Designing an antibody against a MalT-like TPR domain

The surface this antibody covers is built mostly from helices and carries a good deal of negative charge. Aspartates and glutamates run along one helix and into the loop after it, with a hydrophobic patch on one side and an exposed arginine on the other. The target is a MalT-like TPR region domain-containing protein from Pseudomonadota, or possibly one domain of it, and the binder is an antibody Fv. All the structures and binding effects described here are computed, and none is measured.

The target sequence is: MTPPSLQMDDAVYERLNKLCEAGNQAVAEKRFDAAVTCFNDAWEWVPEPKKDWEASTWILTAIGDCYFRLRDLKSARPVLEYALRCPGGPGNAFVHLRLGQVLLDLGERDAAADELMHAYKGGGAELFAEDDPKYLAFLATRAQL

The starting design is: VH: EVQLQQSGAELVKAGASVKLSCPASGLFFRFYSSHWVKQRPEQGLEWIGRIEHLRGVTKFDPKFQGKATITADTSSNTAYLQLSSLTSEDTAVYYCARRSGNSFLYWGQGTTLTVSS VL: DIQMTQSSSSFSVSLGDRVTITCKATEDIYKSVAWYQQKPGSAPRLLISGASTLRTGVPSRFSGSGSGKDYTLSITSLQTEDVATYYCQQAYDYPVTFGGGTKLEIK

Modelled complex:
């Protein structure tokens, strides 16, 4: 869905969707390096100002998720932080989850707790179920769940 | 508003190398790509290549592989184009540009490179 | 690689004319075409993106159309400030390629 004040060119939207579909397929096949390439190609297609599009949130989240799964935490962090500044980013439970996990693994424990709590409030324990149990366990040491 | 303020004109001898710069304004430099475009006197536009600032990953037109090197420095928000083994064919204006969708919306003012023999 | 061909390198035109510049791609580029105006000493200026989307601040006498491999930039009621060179460009696939340019000259 485009922002109310912005219209994306149909040709651009179609290409973004195709590139994101290819990226999602690569993720399903656990080819996270290939997925990052697809999503970065999609990011090239986002019109200026990039920060104003819901598509930016989707694409940046996908890139950050792929970097997290590749264990490239230093690349994942800034991408996920930027996603939180795009439409639909603030309060998005999955973005908060991945950023919190990245922060914890980088040793930023207080910031990690804050992000993981946003994720938990938005998605509950089920949101954590597909990942290492250490993240929910850590949150439980910081908050009454 | 993005502003791309390119470095000034260069006069360089054949056989040497040159490094052209494209400083950009803005907090989000590392999430963009910089594109470089060549225009010889009285001739058309040729895309050289681009760099993704965050990953440092490049793509080039095959005609420029071995001639051009593209780098970016996220600490100074600057993209660079280096040209090696300069010849008279390298005399041109070089533009940096930013992609928006399927087009280049923001262009630098261009840097004129003159290669003397 | 996708090549872009503009049919004419120059046109001699009169003020008030309707001018049509054609660009042909070697492959389908799905309307991923941009048109630029360039005046001597200046960087190219984006006029049209996505084959037909007019950029903010570009006069409404400019329009773009086309699909598949064939694309057109039109200028209705030509003005003196429209004297420039016009380029088409595709960025559907890398490498990015431009047409050879079409220079408009007032007779």
């Amino acid at each position: 869905m485009t922002p109310p004040s912005l219209q994306m060119d149909d040709a651009v939207y179609e290409r973004l969707n195709k590139l994101c579909e290819a990226g999602n397929q690569a993720v399903a096949e656990k080819r996270f390096d290939a997925a990052v390439t697809c999503f970065n190609d999609a990011w090239e297609w986002v019109p200026e100002p990039k920060k104003d599009w819901e598509a930016s949130t989707w694409i940046l989240t996908a890139i950050g998720d792929c970097y997290f799964r590749l264990r490239d935490l230093k690349s994942a962090r800034p991408v996920l932080e930027y996603a939180l500044r795009c439409p639909g980013g603030p309060g998005n439970a999955f973005v908060h989850l991945r950023l919190g996990q990245v922060l914890l693994d980088l040793g930023e424990r207080d910031a990690a707790a804050d992000e993981l709590m946003h994720a938990y409030k938005g998605g509950g324990a089920e949101l954590f179920a597909e990942d290492d149990p250490k993240y929910l366990a850590f949150l439980a040491t910081r908050a009454q769940l | 508003e993005v502003q791309l303020q390119q470095s000034g004109a260069e006069l360089v001898k054949a056989g040497a190398s040159v490094k052209l710069s494209c400083p950009a304004s803005g907090l989000f430099f590392r999430f963009y790509s910089s594109h470089w475009v060549k225009q010889r006197p009285e001739q058309g536009l040729e895309w050289i290549g681009r760099i993704e600032h965050l990953r440092g990953v490049t793509k080039f037109d095959p005609k420029f592989q071995g001639k051009a090197t593209i780098t970016a420095d996220t600490s100074s928000n600057t993209a660079y184009l280096q040209l090696s083994s300069l010849t008279s064919e390298d005399t041109a204006v070089y533009y940096c540009a930013r992609r928006s969708g399927n087009s280049f919306l923001y262009w630098g003012q261009g840097t004129t490179l003159t290669v003397s023999s | 690689d996708i090549q872009m061909t503009q049919s004419s390198s120059s046109f001699s035109v009169s003020l008030g004319d309707r001018v049509t510049i054609t660009c042909k791609a070697t492959e389908d580029i799905y309307k991923s075409v941009a048109w630029y105006q360039q005046k001597p000493g200046s960087a190219p200026r984006l006029l049209i993106s996505g084959a037909s989307t007019l950029r903010t601040g570009v006069p409404s006498r400019f329009s773009g159309s086309g699909s598949g491999k064939d694309y057109t930039l039109s200028i209705t009621s030509l003005q003196t400030e429209d004297v420039a060179t016009y380029y088409c460009q595709q960025a559907y696939d890398y490498p990015v390629t431009f047409g050879g340019g079409t220079k408009l000259e007032i007779k």

Antibody residues carry H: for the heavy chain or L: for the light chain, and target residues have no prefix. Numbering runs sequentially along each chain. Every trial is compared with the working design, the best one so far.

At the start, H:F28, H:R30 and H:F31 in CDR-H1 cover the patch around P78, V79 and Y82. H:R50 forms a salt bridge with D41, while H:S33, H:H35 and L:Y94 hydrogen-bond to E44. CDR-H3 lies along W45 and E48, and CDR-L3 holds R15.

Trial 1 makes H:E52Y in CDR-H2, and the variant is predicted to bind worse. The glutamate rests against N40, close to the like charge of D41, so a neutral replacement seems reasonable. However, the tyrosine variant cannot be placed reliably on the target, which leaves no contacts to explain the result.

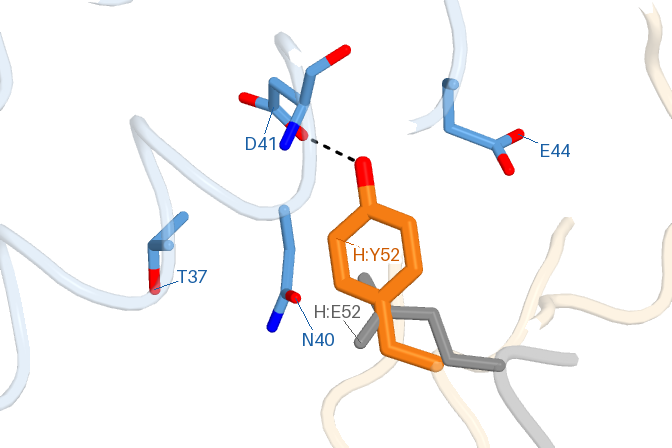
H:E52Y near T37, N40, D41 and E44, with the old side chain in gray, the new one in orange and target residues in blue. These views use one predicted model apiece and draw its polar contacts as dashes; a bond that most other predictions lack is treated as absent in the text.

Trial 2 combines H:L105M/H:Y106G/L:G50Q and ranks far lower. In CDR-H3, H:Y106 lies against E48 and H:L105 grazes it, while L:G50 in CDR-L2 just reaches D9. Glycine removes the ring and may loosen the loop, and glutamine needs more room than glycine. With the binding position uncertain, no single mutation can be blamed.

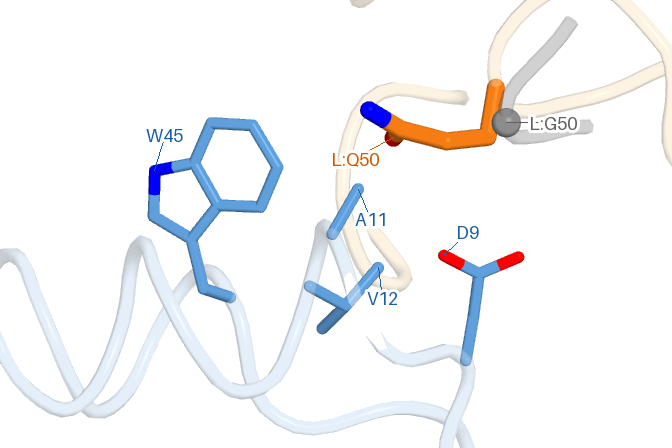
L:G50Q with D9, A11, V12 and W45.

Trial 3, L:A91V in CDR-L3, comes out ahead in the prediction. Alanine and valine both only brush W45. Elsewhere, H:N102 gains contact with V12, while the hydrogen bonds from H:Y32 to E48 and H:H35 to E44 disappear. The larger side chain may adjust how the neighboring loops sit, though the contacts offer no clear explanation. L:A91V joins the working design.

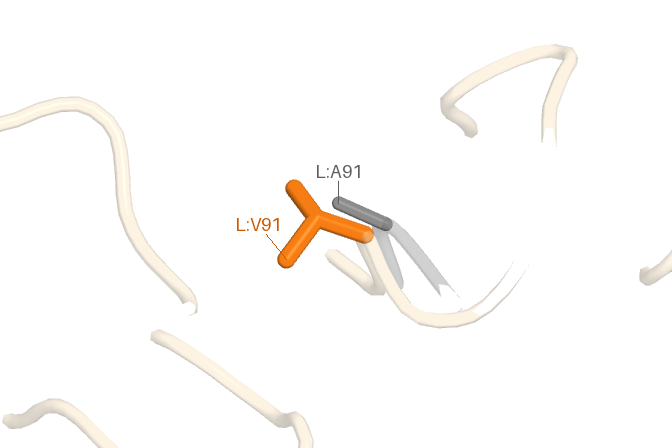
L:A91V, with no target residue close enough to be drawn.

In trial 4, H:F31Y/H:G101F/H:N102R is predicted to diminish binding sharply. H:F31 sits among W43, P78, V79 and Y82, where an added hydroxyl could be hard to accommodate. H:G101 skims V12 and the stretch from E44 to P47, perhaps leaving little room for a ring, and arginine puts a charge where H:N102 meets the nonpolar V12. Any of these could contribute, as the variant has no dependable placement.

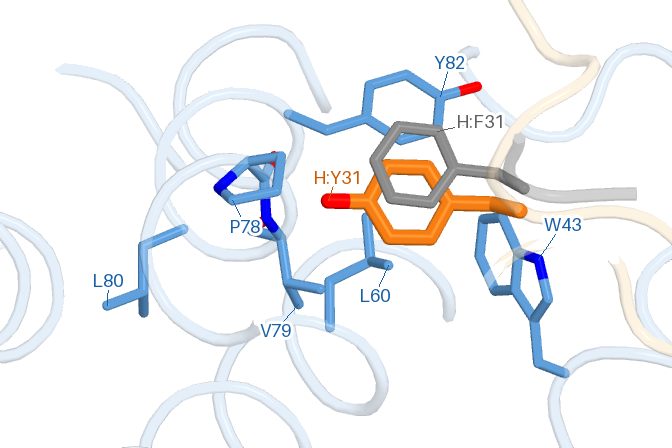
H:F31Y laid onto the earlier design's pose, with W43, L60, P78, V79, L80 and Y82.

Trial 5 brings in H:F28Y/H:Y32W/H:S100W and falls far behind in the prediction. Beforehand, H:F28 leans on Y82 and R85, H:Y32 lies against E48 and K50, and H:S100 hydrogen-bonds to the backbone of E48. How the variant docks is unclear. Two tryptophans beside the same target loop may be too much bulk, but their effects are not separated.

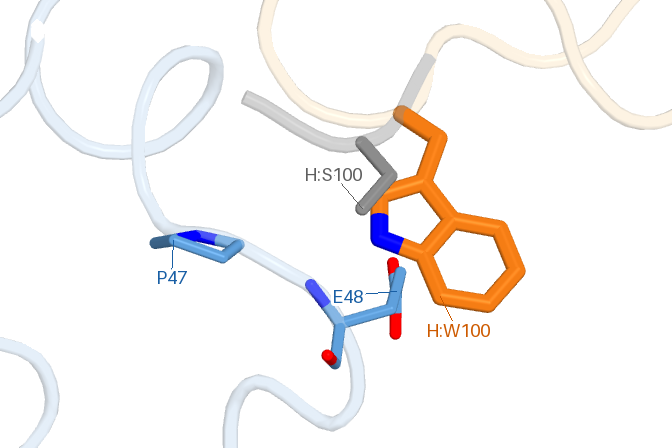
H:S100W beside P47 and E48.

Trial 6 returns to H:E52Y, now with L:A91V present, and again ranks lower. This time the contacts can be read. The glutamate sits near the negative charges of D41 and E44, whereas tyrosine hydrogen-bonds to D41 and rests on N40 and E44. H:Y32 and H:H35 recover their hydrogen bonds, and H:R55 pairs with D72. But H:R50 loses a salt bridge to E44, and H:R55 lets go of T37 and N40. Those losses may offset the more comfortable local chemistry.

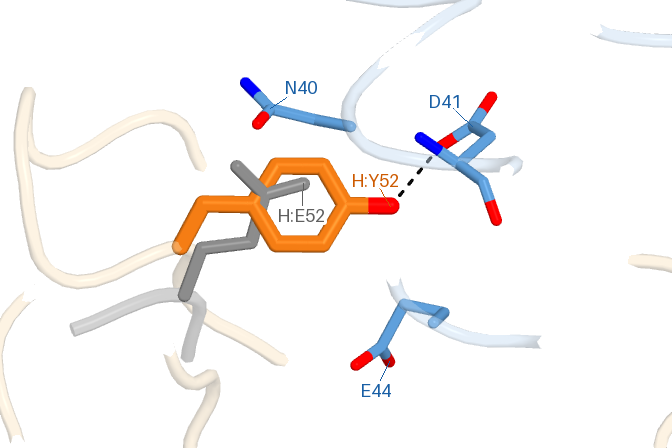
H:E52Y with N40, D41 and E44.

With H:S100D in CDR-H3, trial 7 is predicted to bind worse. Aspartate keeps the serine's hydrogen bond to the E48 backbone and adds contact with P47, while H:N102 settles against W45. The contacts show no obvious loss, although a new negative charge beside E48 is a plausible cost.

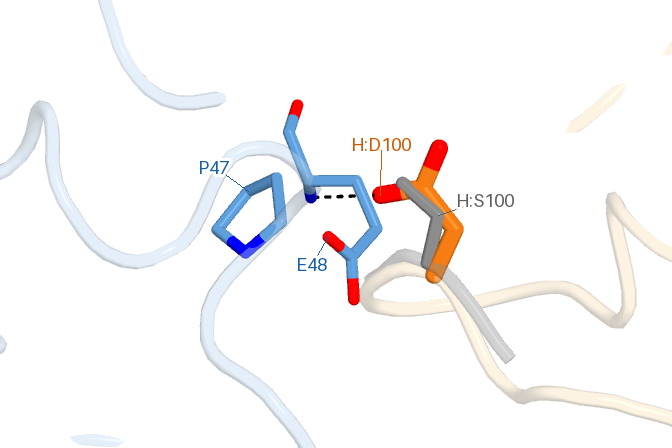
H:S100D next to P47 and E48.

Trial 8 joins H:R30K/H:E52Y/H:S100D, and together they are predicted to boost binding. Lysine touches P78 more lightly than arginine does. H:Y52 again replaces a like-charge encounter with a hydrogen bond to D41, and H:D100 holds the E48 backbone. H:Y32 regains its bond to E48, and H:R55 trades T37 for S75 and a salt bridge with D72. H:F31 loses its packing against W43, and H:R50 its bridge to E44.

Two of these mutations rank lower on their own, so their effects appear to depend on context. H:R30K is never tested alone and cannot take the credit. One possibility is that moving a negative charge from H:52 to H:100 suits the interface better than simply removing or adding one. All three are carried into the working design.

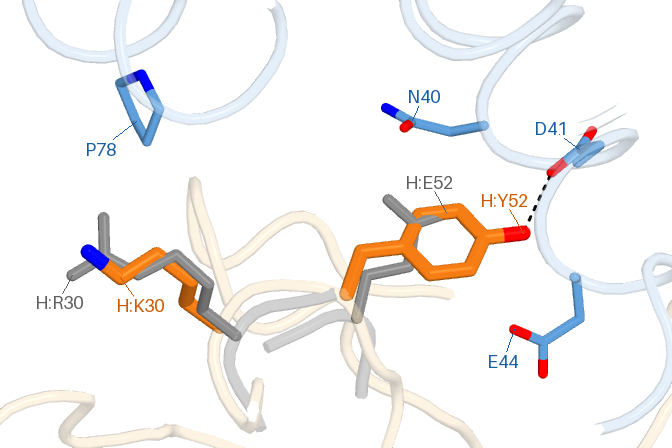
H:E52Y and H:R30K with N40, D41, E44 and P78.

Trial 9 tests H:Y52R, which is inferior by the score. Arginine replaces the tyrosine's hydrogen bond with salt bridges to D41 and E44, and H:R50 and H:R99 also pair with E44. However, H:R50 gives up D41, and H:R99 no longer lies against E44. Clustered arginines may be competing for the same carboxylates, so extra salt bridges need not improve predicted binding.

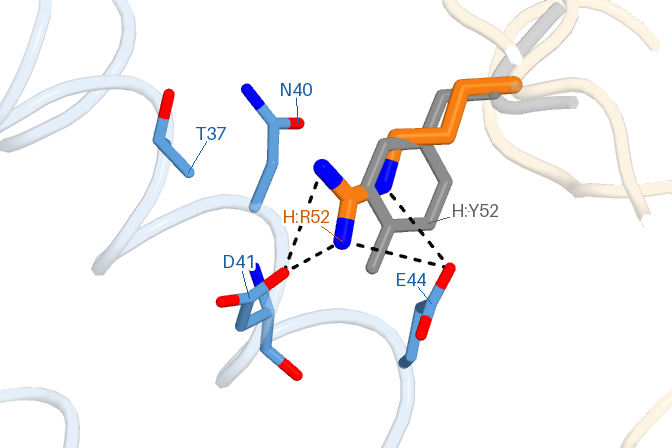
H:Y52R with T37, N40, D41 and E44.

Trial 10, H:L54N/H:D100W/L:Y30T, is predicted to bind much worse. It makes the CDR-H2 residue against S75 polar, shrinks a CDR-L1 residue that grazes A11, and replaces the aspartate bonded to the E48 backbone with a large ring. No trustworthy complex emerges. Tryptophan at H:100 is shared with trial 5, which makes it a suspect without isolating it.

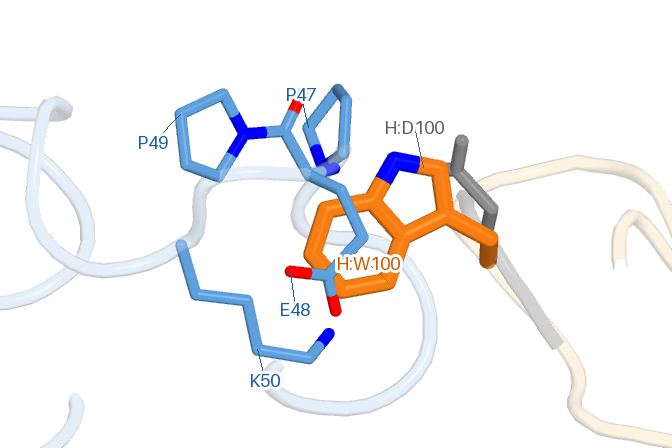
H:D100W laid onto the earlier design's pose, with P47, E48, P49 and K50.

In trial 11, H:Y52L/L:Y92W/L:Y94N ranks far below the working design. Leucine cannot make the side-chain hydrogen bond that H:Y52 offers D41. L:Y92 lies against R15 and bonds to it through the backbone, a fit that tryptophan could disturb, while asparagine shortens the reach of L:Y94 toward D41 and E44. The variant's position is too uncertain to say which change matters.

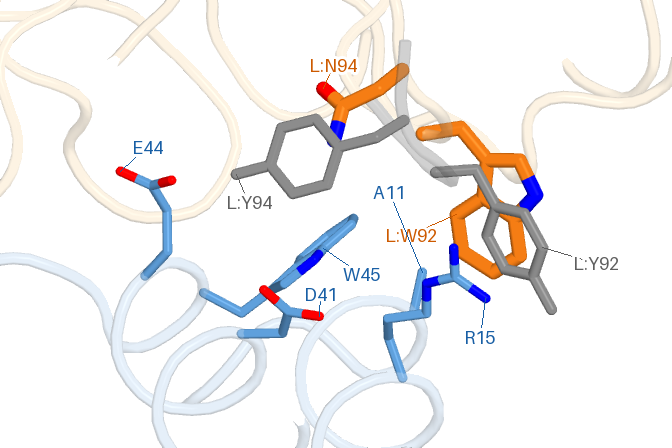
L:Y92W and L:Y94N with A11, R15, D41, E44 and W45.

Trial 12 makes H:D100Y alone and comes out far behind in the prediction. Tyrosine rests on E48 and K50 but loses the hydrogen bond to the E48 backbone. H:Y32 loses its hold on E48, and H:N102 leaves W45. New backbone bonds from H:G101 to E44 and V46, and a salt bridge from H:R99 to E44, apparently do not compensate. The ring seems to displace H:Y32, suggesting that this site suits a small polar residue.

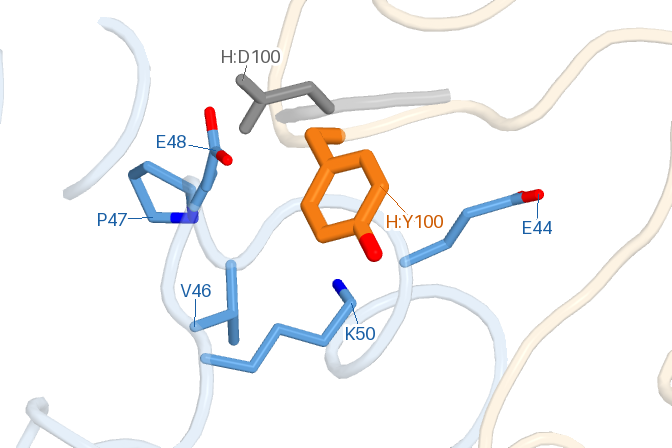
H:D100Y with E44, V46, P47, E48 and K50.

L:Y94F, in trial 13, is predicted to diminish binding greatly. The tyrosine only brushes D41 and E44 in the working design, and phenylalanine keeps just the light contact with D41. So small a change in contacts does not explain so large a drop. Still, L:Y94 hydrogen-bonds to E44 in the starting design, hinting that its hydroxyl is useful beside these acids.

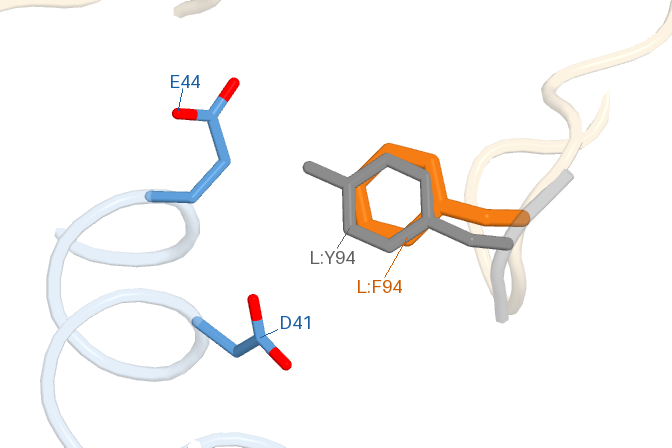
L:Y94F near D41 and E44.

Trial 14 makes H:R99L in CDR-H3 and is far inferior by the score. Arginine lies against E44, offering both a long side chain and a complementary charge. Leucine is shorter and neutral, and the variant finds no convincing placement. Since this is the only mutation, the arginine appears important, though the roles of length and charge remain entangled.

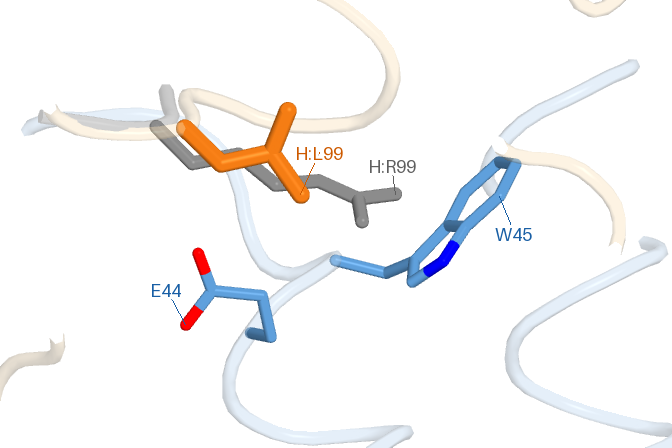
H:R99L with E44 and W45.

For trial 15, H:Y52I/H:L54F/H:D100S ranks much lower. Isoleucine keeps contact with N40 and E44 but cannot hydrogen-bond to D41. Phenylalanine at H:54 reaches V79 instead of S75, and the restored serine retains the bond to the E48 backbone. H:R55, H:R98 and L:Y94 gain polar contacts with S75, E48 and E44 respectively, while H:Y32 loses its bond to E48 and H:N102 leaves W45. The missing D41 bond may contribute, but the mutations cannot be judged separately.

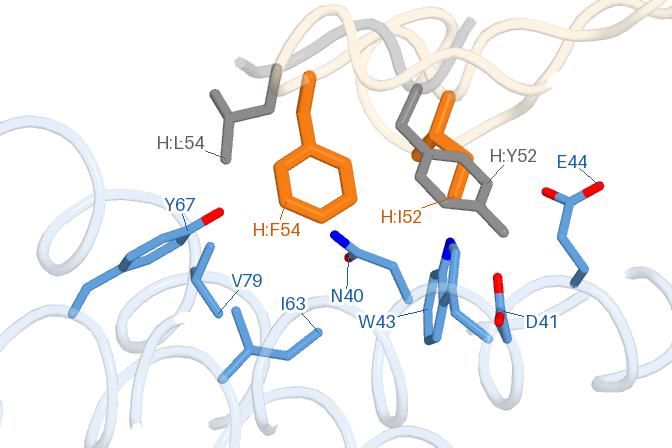
H:L54F and H:Y52I with N40, D41, W43, E44, I63, Y67 and V79.

Trial 16, H:V57I in CDR-H2, is predicted to bind better. Valine makes no consistent contact with the target, whereas isoleucine lightly touches V36, T37, N40 and Y67. Its extra carbon probably fills a little space at the edge of the interface while preserving the branched shape. The working design takes on H:V57I.

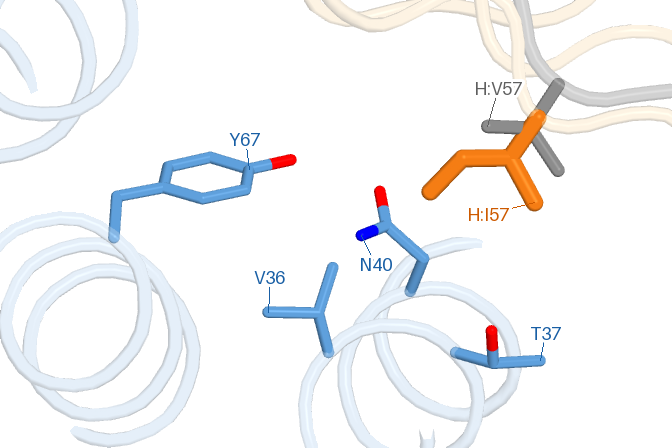
H:V57I with V36, T37, N40 and Y67.

Trial 17 introduces H:L54F/H:R99F/H:D100F and is predicted to bind far worse. H:L54 sits against S75 and P78, H:R99 against E44 and W45, and H:D100 bonds to the E48 backbone despite the like charge nearby. The phenylalanine variant cannot be positioned with confidence. That agrees with the single mutations at H:99 and H:100, though each ring's share is unknown.

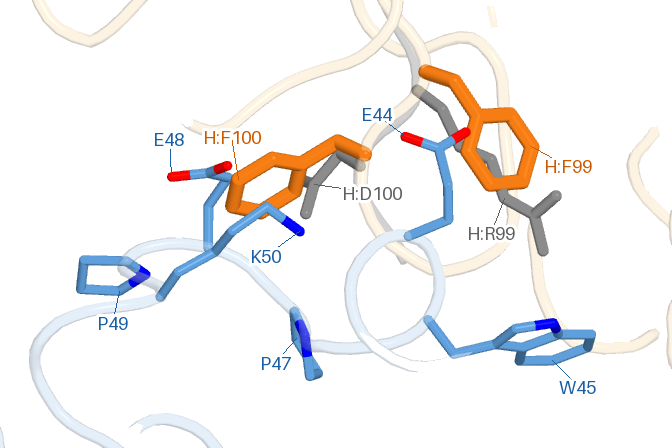
H:D100F and H:R99F laid onto the earlier design's pose, with E44, W45, P47, E48, P49 and K50.

The best design overall comes from trial 16 and carries H:R30K/H:E52Y/H:V57I/H:S100D/L:A91V. It ranks far higher than the start, and its interface is predicted with confidence.

Its sequence is: VH: EVQLQQSGAELVKAGASVKLSCPASGLFFKFYSSHWVKQRPEQGLEWIGRIYHLRGITKFDPKFQGKATITADTSSNTAYLQLSSLTSEDTAVYYCARRDGNSFLYWGQGTTLTVSS VL: DIQMTQSSSSFSVSLGDRVTITCKATEDIYKSVAWYQQKPGSAPRLLISGASTLRTGVPSRFSGSGSGKDYTLSITSLQTEDVATYYCQQVYDYPVTFGGGTKLEIK

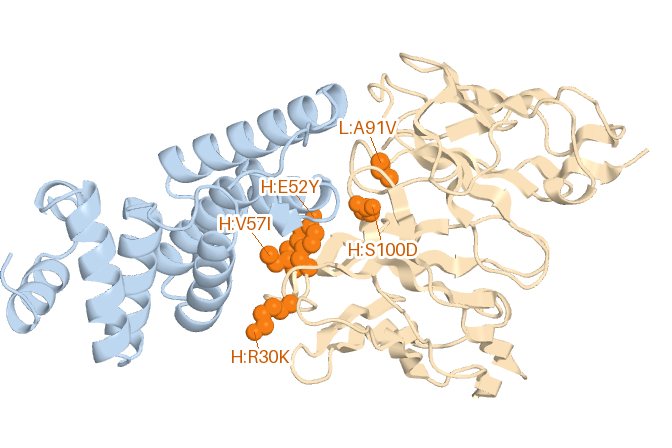
The whole final complex, with the target in pale blue, the binder in pale orange and side chains that differ from the start as orange spheres.

Against this target, the predictions favor meeting D41 and E44 with a mixture of positive charge and neutral hydrogen bonding. H:R50 pairs with D41, H:S33 and H:H35 bond to E44, and H:R99 lies along E44 and W45. Arginine at H:99 and tyrosine at L:94 are both worth keeping. Tyrosine at H:52 is preferred to another arginine, but improves on glutamate only alongside H:K30 and H:D100. At E48, the favored arrangement is a small polar residue at H:100 bonded to the backbone, with room left for H:Y32.

Around that center, the best model keeps H:F31 on P78, V79 and Y82, H:R55 paired with D33 and D72, and L:Y92 and L:D93 on R15. Modest hydrophobic growth is favored at the margins, with isoleucine at H:57 and valine at L:91. The predictions discourage a bulky ring at H:100, a nonpolar replacement for H:R99 and removal of the L:Y94 hydroxyl, and every combination that adds an aromatic residue to CDR-H3 ranks far lower.